User: The target is a NIPSNAP family protein from an unclassified Pseudomonas; the sequence may be one domain of it.
Target sequence: MITCHLKYQIDPYQIEAFEHYSKLWIGIVNRMGGTHHGYFLPAEGASNVAYCLFSFPSLSDYERYRKESETDPECISTFALAQEKRFIVSSERTFLRPVLD
Starting nanobody, the first baseline, numbered sequentially from its first residue: QVQLQESGGGLVQAGGSLRLSCAASGSISSYPYTGWYRQAPGKEREFVATIFSSGTTVYADSVKGRFTISRDNAKNTVYLQMNSLKPEDTAVYYCAVSEYSDGPSYSSYSYWGQGTQVTVSS

Co-folded model of the target and the binder:
């Protein structure tokens, strides 16, 4: 089991657009062999930082998901939405070993 | 490190066509995706088109049906064919490549060209 952690710098004036994007991507990961643990949007503190976590059985399963996403119609339209609206300023991806107890 | 050089910009009348080229100093096929962006004076840089290593293409709504992105891996060149040009298409056009296949993280474009001016007169 491997967990992908994403830290986003977002446009605080476009939080609703980012939330919509988040819901789409939760569905995508869950149907494409992953387990999405959710997006975490600003509540208190910094208004421009969000996180998400999702897991795959292995890094090779994640790589297969990434390759398949390049031809998946929903992934493509969700990518285009983010490029058009520009609610994501930057992101940082880290792979982690989960400890659950 | 890859270097990118755009060419093919210029002055064109509305309704006309231009083909932009983006030549890379290294293998462009080693990057997960390549894109075109544009910036009009006083505006923020905006997305135009992307081509993935798989060959899949994505376009901004404002150019869909008029612009076509393509790639020639043998020449390490990405093209933007621009048809039915409008005055609103006037901008400096930039090409960029990404080191990472991160999908939604377009801000991770790693290398940018210097830009080529496109001017569409009415």
All structures and binding effects discussed here are computed predictions, not laboratory measurements. The first variant carries S54H in CDR2 and P104W in CDR3. Is it predicted to outperform the baseline at binding?

Reply: No, it is predicted to underperform. In the baseline, binder S54 hydrogen-bonds to target E70, and binder P104 rests against target W25. The model finds no dependable position for H54 or W104, so their new contacts can't be read. Both side chains are much larger than the ones they replace, and crowding is a possible cause. The baseline stays.

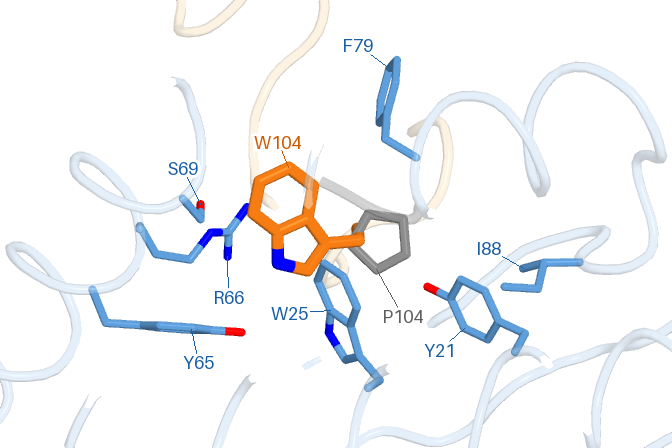
Close-up of P104W near target W25, R66 and F79, with the old side chain gray, the new one orange and the target's residues blue. Throughout, dashed lines are the polar contacts of just the one model drawn; the text goes by what most predictions agree on, which may be fewer bonds.

User: Next, T50R in CDR2 with D102P in CDR3. Which describes this variant better: a stronger predicted binder than the baseline, or a weaker one?

Reply: A weaker one, by a wide predicted margin. T50 sits against target F79, while D102 lies close to target Y62, R66 and R93 with only light contact. Neither replacement is placed reliably. D102P removes a negative charge beside two target arginines, which may be part of the cost, but T50R could matter as much. Neither substitution is kept.

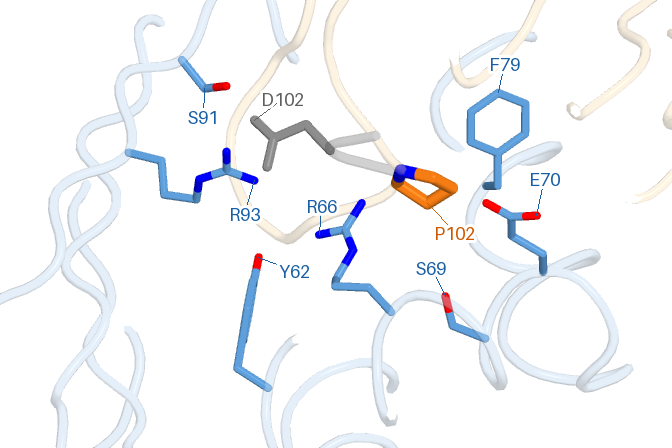
Close-up of D102P, laid onto the earlier design's pose, with target Y62, R66 and R93 among the residues drawn.

User: Now S101E and Y106V, both in CDR3. In which direction do they shift predicted affinity?

Reply: Neither direction; predicted affinity is about unchanged. The backbone hydrogen bond at position 101 moves from target R66 to target R93. Y106 only grazes target Q83, whereas V106 packs against target F79, A82 and Q83. Meanwhile, binder E44 loses its salt bridge with target R86. The added nonpolar packing may roughly offset that loss. The baseline is not replaced.

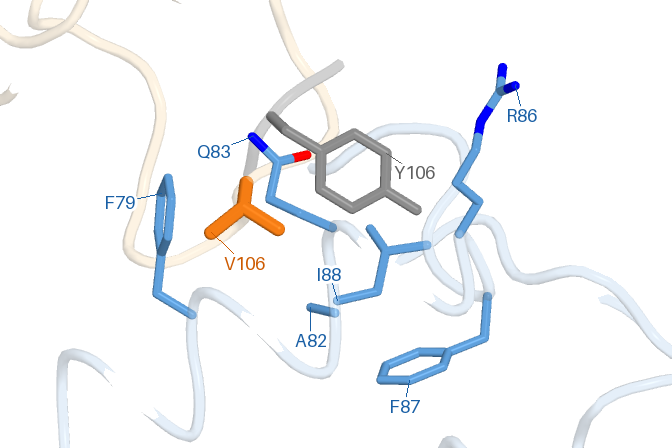
Close-up of Y106V, with target F79, A82, Q83 and R86 among the residues drawn.

User: Take F52L in CDR2 and P104V in CDR3. Does this variant outperform the baseline in the predictions?

Reply: No, it is predicted to underperform badly. F52 covers target E70 and F79, and P104 touches target W25. The model can't settle either new side chain. Leucine is smaller than phenylalanine and has no aromatic ring, so it may cover F79 less well, though P104V isn't tested separately. The baseline stands.

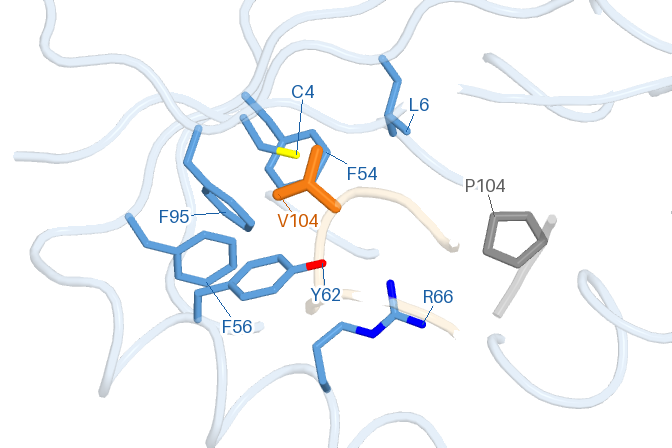
Close-up of P104V, laid onto the earlier design's pose, with target L6, Y62 and R66 among the residues drawn.

User: What about S53H and T56R, both in CDR2: a stronger predicted binder, or a weaker one?

Reply: A much weaker one, as modelled. S53 is only lightly in touch with target E70. T56 does more: its side chain hydrogen-bonds to the backbone of E70 and packs on target I76. The replacements have no trustworthy placement. A bulky, charged arginine is probably a poor match for nonpolar I76. Both substitutions are dropped.

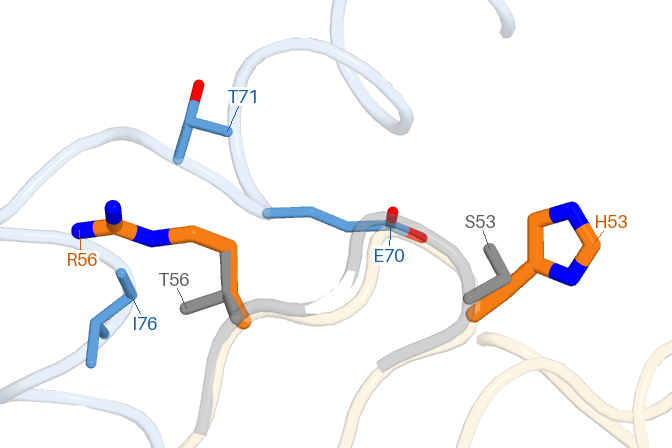
Close-up of T56R and S53H beside target E70, T71 and I76.

User: Next come P32A in CDR1 and S101M in CDR3. Which way does predicted affinity move?

Reply: Upward, and by a large predicted step. P32 has no steady target contact, and A32 comes only lightly near target R66 and E70. S101 offers a backbone hydrogen bond to R66; M101 instead packs against target S69, E70, C75 and F79. The binder's pose shifts, E99 gains a backbone hydrogen bond to R66, and Y100 packs on target Y62 and R93. Methionine's long nonpolar side chain probably suits the C75 and F79 surface, but the two substitutions aren't separated. Both are carried forward in a new baseline.

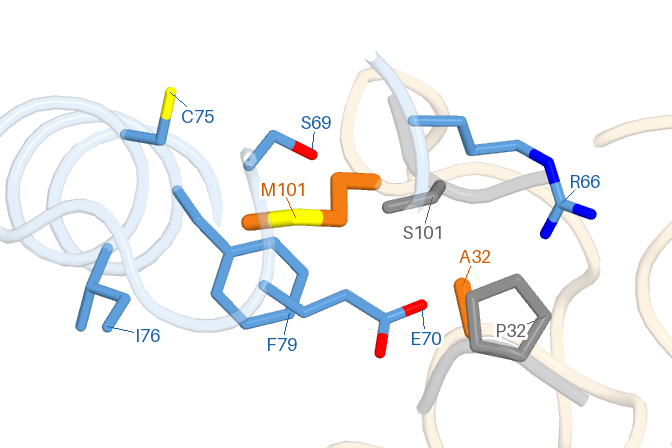
Close-up of S101M and P32A, with the old binder laid onto the new pose and target R66, E70, C75 and F79 among the residues drawn.

User: On that baseline, try four CDR3 substitutions: S98D, E99D, S107N and S108Q. Does the variant outperform it in the predictions?

Reply: Yes, it is predicted to outperform. The changed positions themselves do little: D98 touches nothing, D99 keeps the backbone hydrogen bond to target R66, and N107 and Q108 lie lightly against target V89 and S91. The gains are elsewhere. F47 packs on target E84, T56 regains its hydrogen bond to the backbone of E70, and M101 reaches target I76. The benefit may therefore be indirect, and no single substitution can claim it. All four join the baseline.

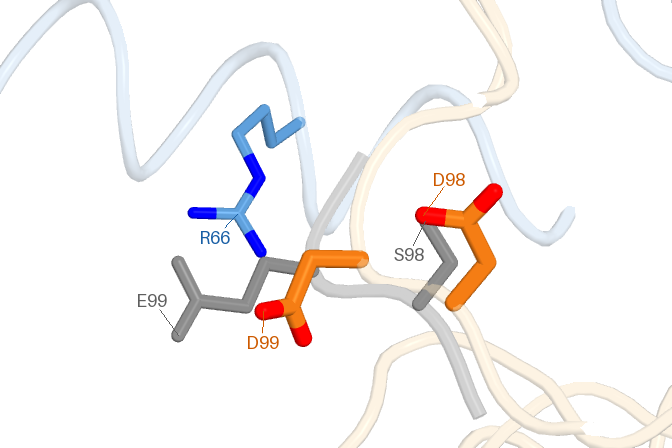
Close-up of E99D and S98D near target R66.

User: Now Y31F in CDR1, T56N in CDR2, and D99E and M101F in CDR3. Is this a stronger predicted binder than the baseline, or a weaker one?

Reply: A weaker one, according to the model. Position 31 touches nothing either way. N56 still packs on target I76 but loses the hydrogen bond to E70's backbone, and E99 loses the backbone bond to target R66. F101 keeps target S69, E70, C75 and F79 but gives up W25 and I76. The pose shifts, and D102 loses backbone hydrogen bonds to target Y8 and Y21. Phenylalanine is more rigid than methionine and may follow this surface less well. With four substitutions together, the blame stays shared, and the baseline is unchanged.

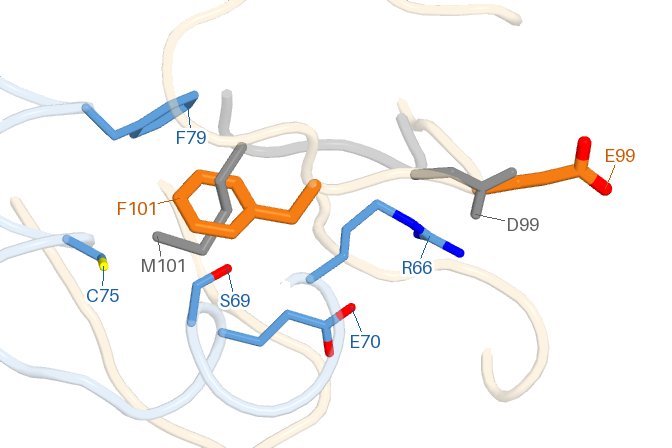
Close-up of M101F and D99E, with the old binder laid onto the new pose and target R66, S69, C75 and F79 among the residues drawn.

User: How do A32P in CDR1 and M101F in CDR3 shift predicted affinity as a pair?

Reply: Downward, and steeply in the predictions. P32 lies near target E70 but no longer near R66. F101 gains a backbone hydrogen bond to R66 and still packs on target S69, E70 and F79, yet it loses W25, C75 and I76. Binder S54 and T56 also lose their hydrogen bonds to E70. Reduced nonpolar contact at position 101 is a likely contributor, though A32P may add to the harm. A32 and M101 remain.

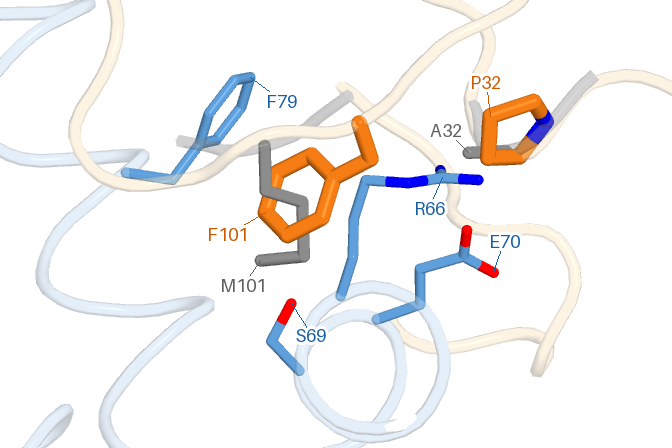
Close-up of M101F and A32P, with the old binder laid onto the new pose and target R66, S69, E70 and F79 drawn.

User: Consider S53K, T56Y and Y59K in CDR2 with D102V in CDR3. Is this variant predicted to outperform the baseline?

Reply: No, it is predicted to underperform by a wide margin. K53 trades a hydrogen bond with target E70 for a salt bridge, Y56 keeps I76 but loses the bond to E70's backbone, and K59 still only grazes target E84. The largest change is at 102. D102 packs on target W25, forms a salt bridge with R93 and makes backbone hydrogen bonds to Y8 and Y21; V102 packs on target Y62, Y65 and R66 instead, in a shifted pose. Valine has no charge to pair with R93, a probable part of the loss. None of the four is kept.

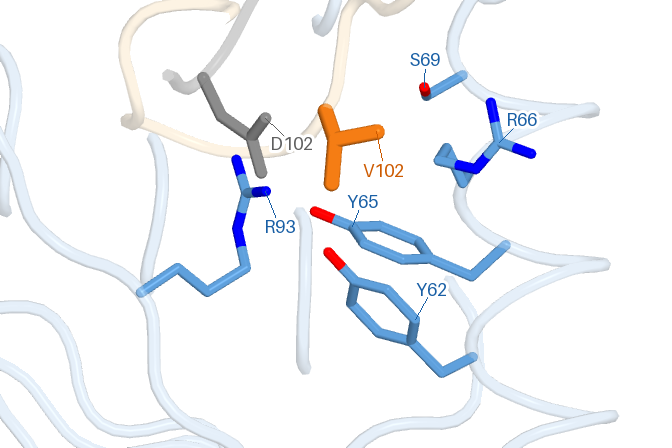
Close-up of D102V, with the old binder laid onto the new pose and target Y62, Y65, R66 and R93 among the residues drawn.

User: Next, Y33K in CDR1 and S54G in CDR2. A stronger predicted binder, or a weaker one?

Reply: A far weaker one, as predicted. Y33 packs on target F79, and K33 still does. G54 loses the backbone hydrogen bond to target E70 and lies lightly by T71. F52 moves from E70 to target I76, while T56 loses its bond to E70's backbone. A charged lysine is probably a poorer partner for aromatic F79 than tyrosine, but the pair leaves that unproven. The baseline holds.

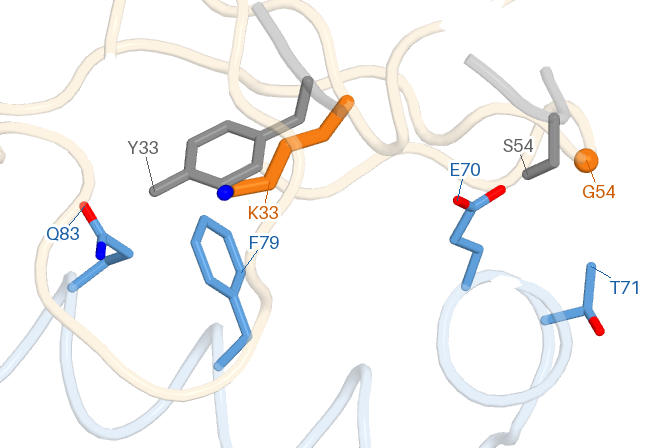
Close-up of Y33K and S54G, with target E70, T71, F79 and Q83 drawn.

User: In CDR3, take Y100F and N107V. Which way does predicted affinity go?

Reply: Downward, by a large predicted amount. Y100 packs on target R66 and R93; F100 packs on target E63 and R66 and gains a backbone hydrogen bond to R66. V107 packs on target I88, where N107 only grazes V89. The pose shifts, D99 loses its backbone bond to R66, and M101 swaps target S69 for F95. Phenylalanine lacks tyrosine's hydroxyl, which may matter in such charged surroundings. Neither substitution is adopted.

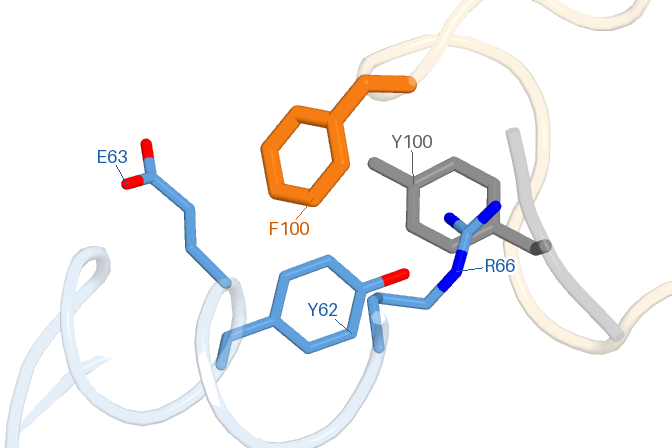
Close-up of Y100F, with the old binder laid onto the new pose and target Y62, E63 and R66 drawn.

User: Does the variant with D99E and P104D, both in CDR3, outperform the baseline in the predictions?

Reply: No, it is predicted to underperform. E99 keeps the backbone hydrogen bond to target R66. P104 lies lightly among target Y21, I88, S90 and S91, whereas D104 packs on I88 and S90. Nearby, G103 loses a backbone hydrogen bond to S91. A charged aspartate against nonpolar I88 is a plausible mismatch. The baseline remains.

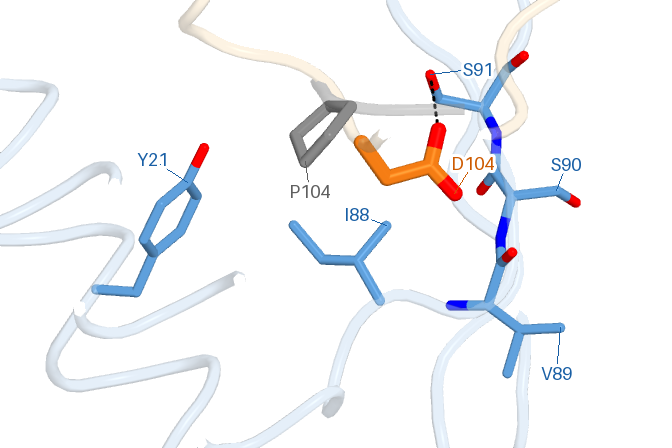
Close-up of P104D, with target Y21, I88, S90 and S91 among the residues drawn.

User: Now S53T in CDR2 and Y100G in CDR3. Stronger or weaker than the baseline, as predicted?

Reply: Much weaker. T53 preserves the hydrogen bond to target E70, so the visible change is at 100: the packing on target R66 and R93 gives way to a backbone hydrogen bond to R93. The pose shifts, and D99 loses its bond to R66. Glycine has no side chain to cover the arginines, which is the likelier source of the loss. Both substitutions are discarded.

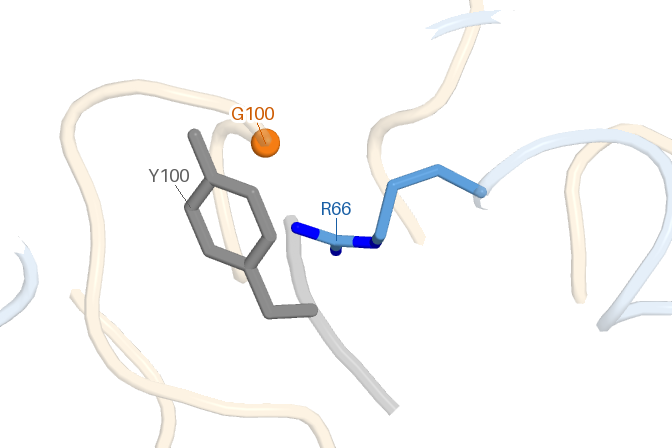
Close-up of Y100G near target R66, with the old binder laid onto the new pose.

User: Try S54G in CDR2 with Y109A in CDR3. In which direction does predicted affinity shift?

Reply: Upward; it is predicted to rise plainly. G54 gives up the backbone hydrogen bond to target E70 and lies lightly by T71, and position 109 touches nothing before or after. Around them, A32 packs on E70, F52 moves from E70 to target I76, and V58 packs on target F79. Better nonpolar coverage may outweigh the lost bond. S54G also appears in the poor Y33K variant, which casts more suspicion on Y33K, though Y109A could be compensating. Both substitutions enter the new baseline.

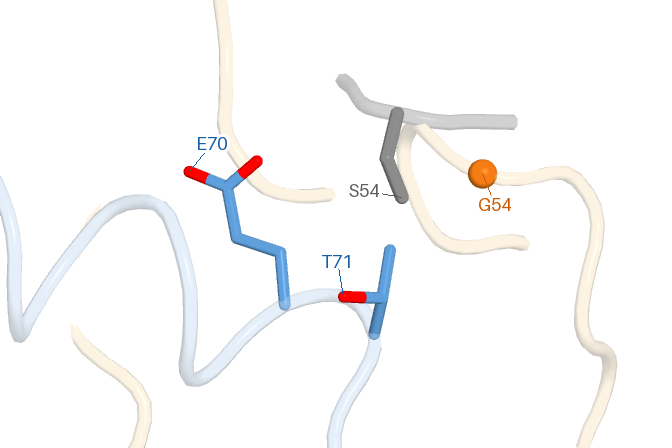
Close-up of S54G beside target E70 and T71.

User: On this baseline, does Y59N in CDR2 with Y100Q in CDR3 outperform in the predictions?

Reply: No, it falls far short in the predictions. Y59 grazes target E84, and N59 touches nothing. Y100 packs on target R66 and R93, but Q100 only skims R93. V58 also loses its packing on target F79, while Y37 regains a hydrogen bond to Q83. Glutamine lacks tyrosine's broad aromatic ring, so it probably covers the arginines poorly. The baseline is kept.

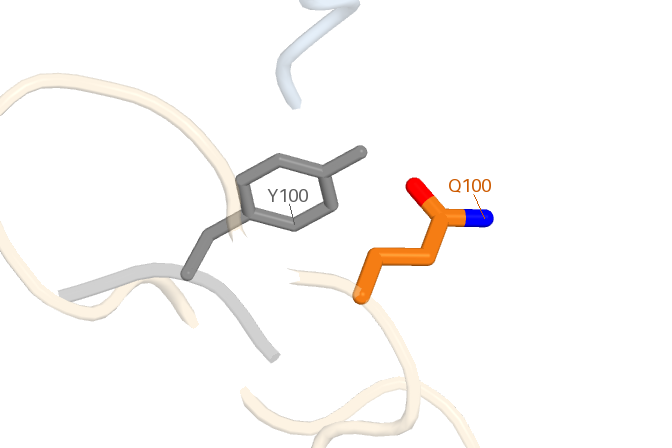
Close-up of Y100Q, with the old binder laid onto the new pose; no target residue is close enough to be drawn.

User: And F52R in CDR2 with G103K in CDR3: a stronger predicted binder, or a weaker one?

Reply: A far weaker one, by prediction. F52 packs on target I76 and F79, and G103 lies lightly near target Q83, S91 and R93. Neither new side chain is positioned with any certainty. Replacing an aromatic ring with a charged arginine on this nonpolar patch is a likely problem, though G103K may contribute. Neither goes forward.

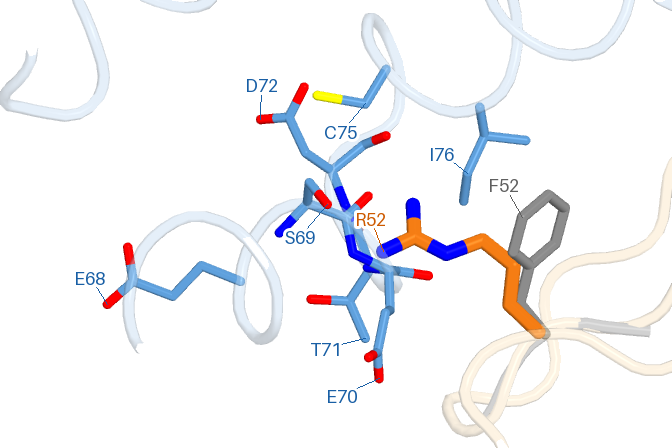
Close-up of F52R, laid onto the earlier design's pose, with target E70, C75 and I76 among the residues drawn.

User: Then P104A and Y106R, both in CDR3. Which way does predicted affinity move?

Reply: Downward; it is predicted to drop. P104 packs on target I88, V89 and S90, while A104 turns to target F79 and Q83. Y106 packs on target Q83 and R86, and its side chain hydrogen-bonds to the backbone of I88. R106 loses that bond and puts a positive charge close to R86. Repulsion there is a reasonable partial explanation. The baseline is unchanged.

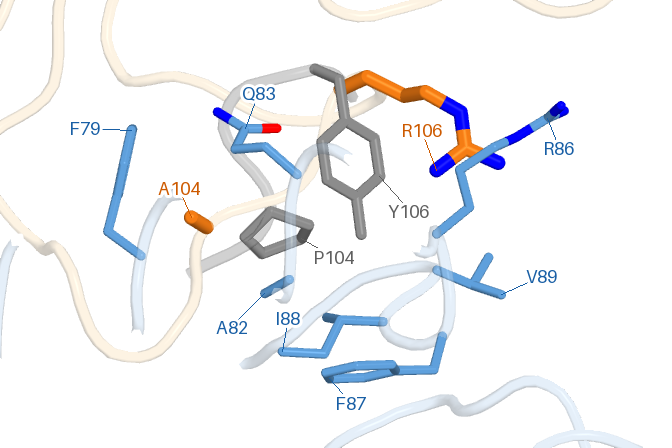
Close-up of Y106R and P104A, with target F79, Q83, R86 and I88 among the residues drawn.

User: Which design is the overall best, and what does it carry?

Reply: The baseline set by S54G and Y109A is the best, and it is predicted to bind far better than the start. It carries P32A, S54G, S98D, E99D, S101M, S107N, S108Q and Y109A.
Final sequence: QVQLQESGGGLVQAGGSLRLSCAASGSISSYAYTGWYRQAPGKEREFVATIFSGGTTVYADSVKGRFTISRDNAKNTVYLQMNSLKPEDTAVYYCAVDDYMDGPSYNQASYWGQGTQVTVSS

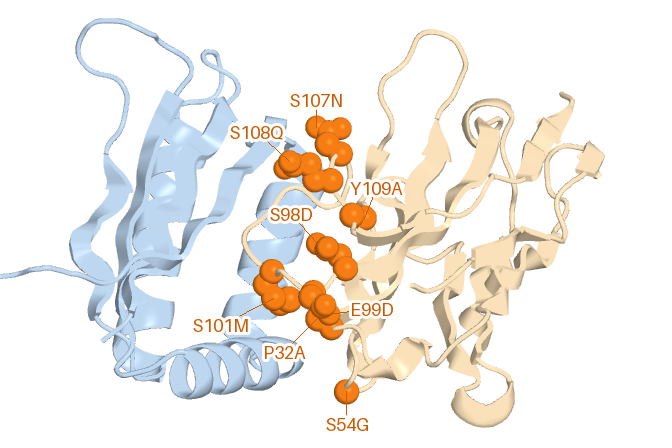
The whole final complex, with the target pale blue, the binder pale orange, and the side chains that differ from the start shown as orange spheres.

User: What does this target want from a binder?

Reply: The predictions favor nonpolar side chains over the target's W25, C75, I76 and F79. M101 is central, and both variants with phenylalanine there fare worse. F52 serves I76 and F79, and its leucine and arginine variants both do much worse. Y33, T50 and V58 also face F79, and T56 faces I76. Lysine at 33 and arginine at 50 or 56 appear only in poor variants, so charge is best avoided there, with the caution that each has a partner substitution.

Around target R66 and R93, they favor a tyrosine at 100, since phenylalanine, glycine and glutamine all come with large losses, and an aspartate at 102, whose charge pairs with R93. Near target R86, E44 offers a matching negative charge, and a positive one at 106 looks unwise. Proline at 104 is worth keeping: tryptophan, valine, aspartate and alanine all sit in weaker variants, though never alone. Glycine at 54 is acceptable in the best design, so the hydrogen bond from 54 to E70 seems dispensable.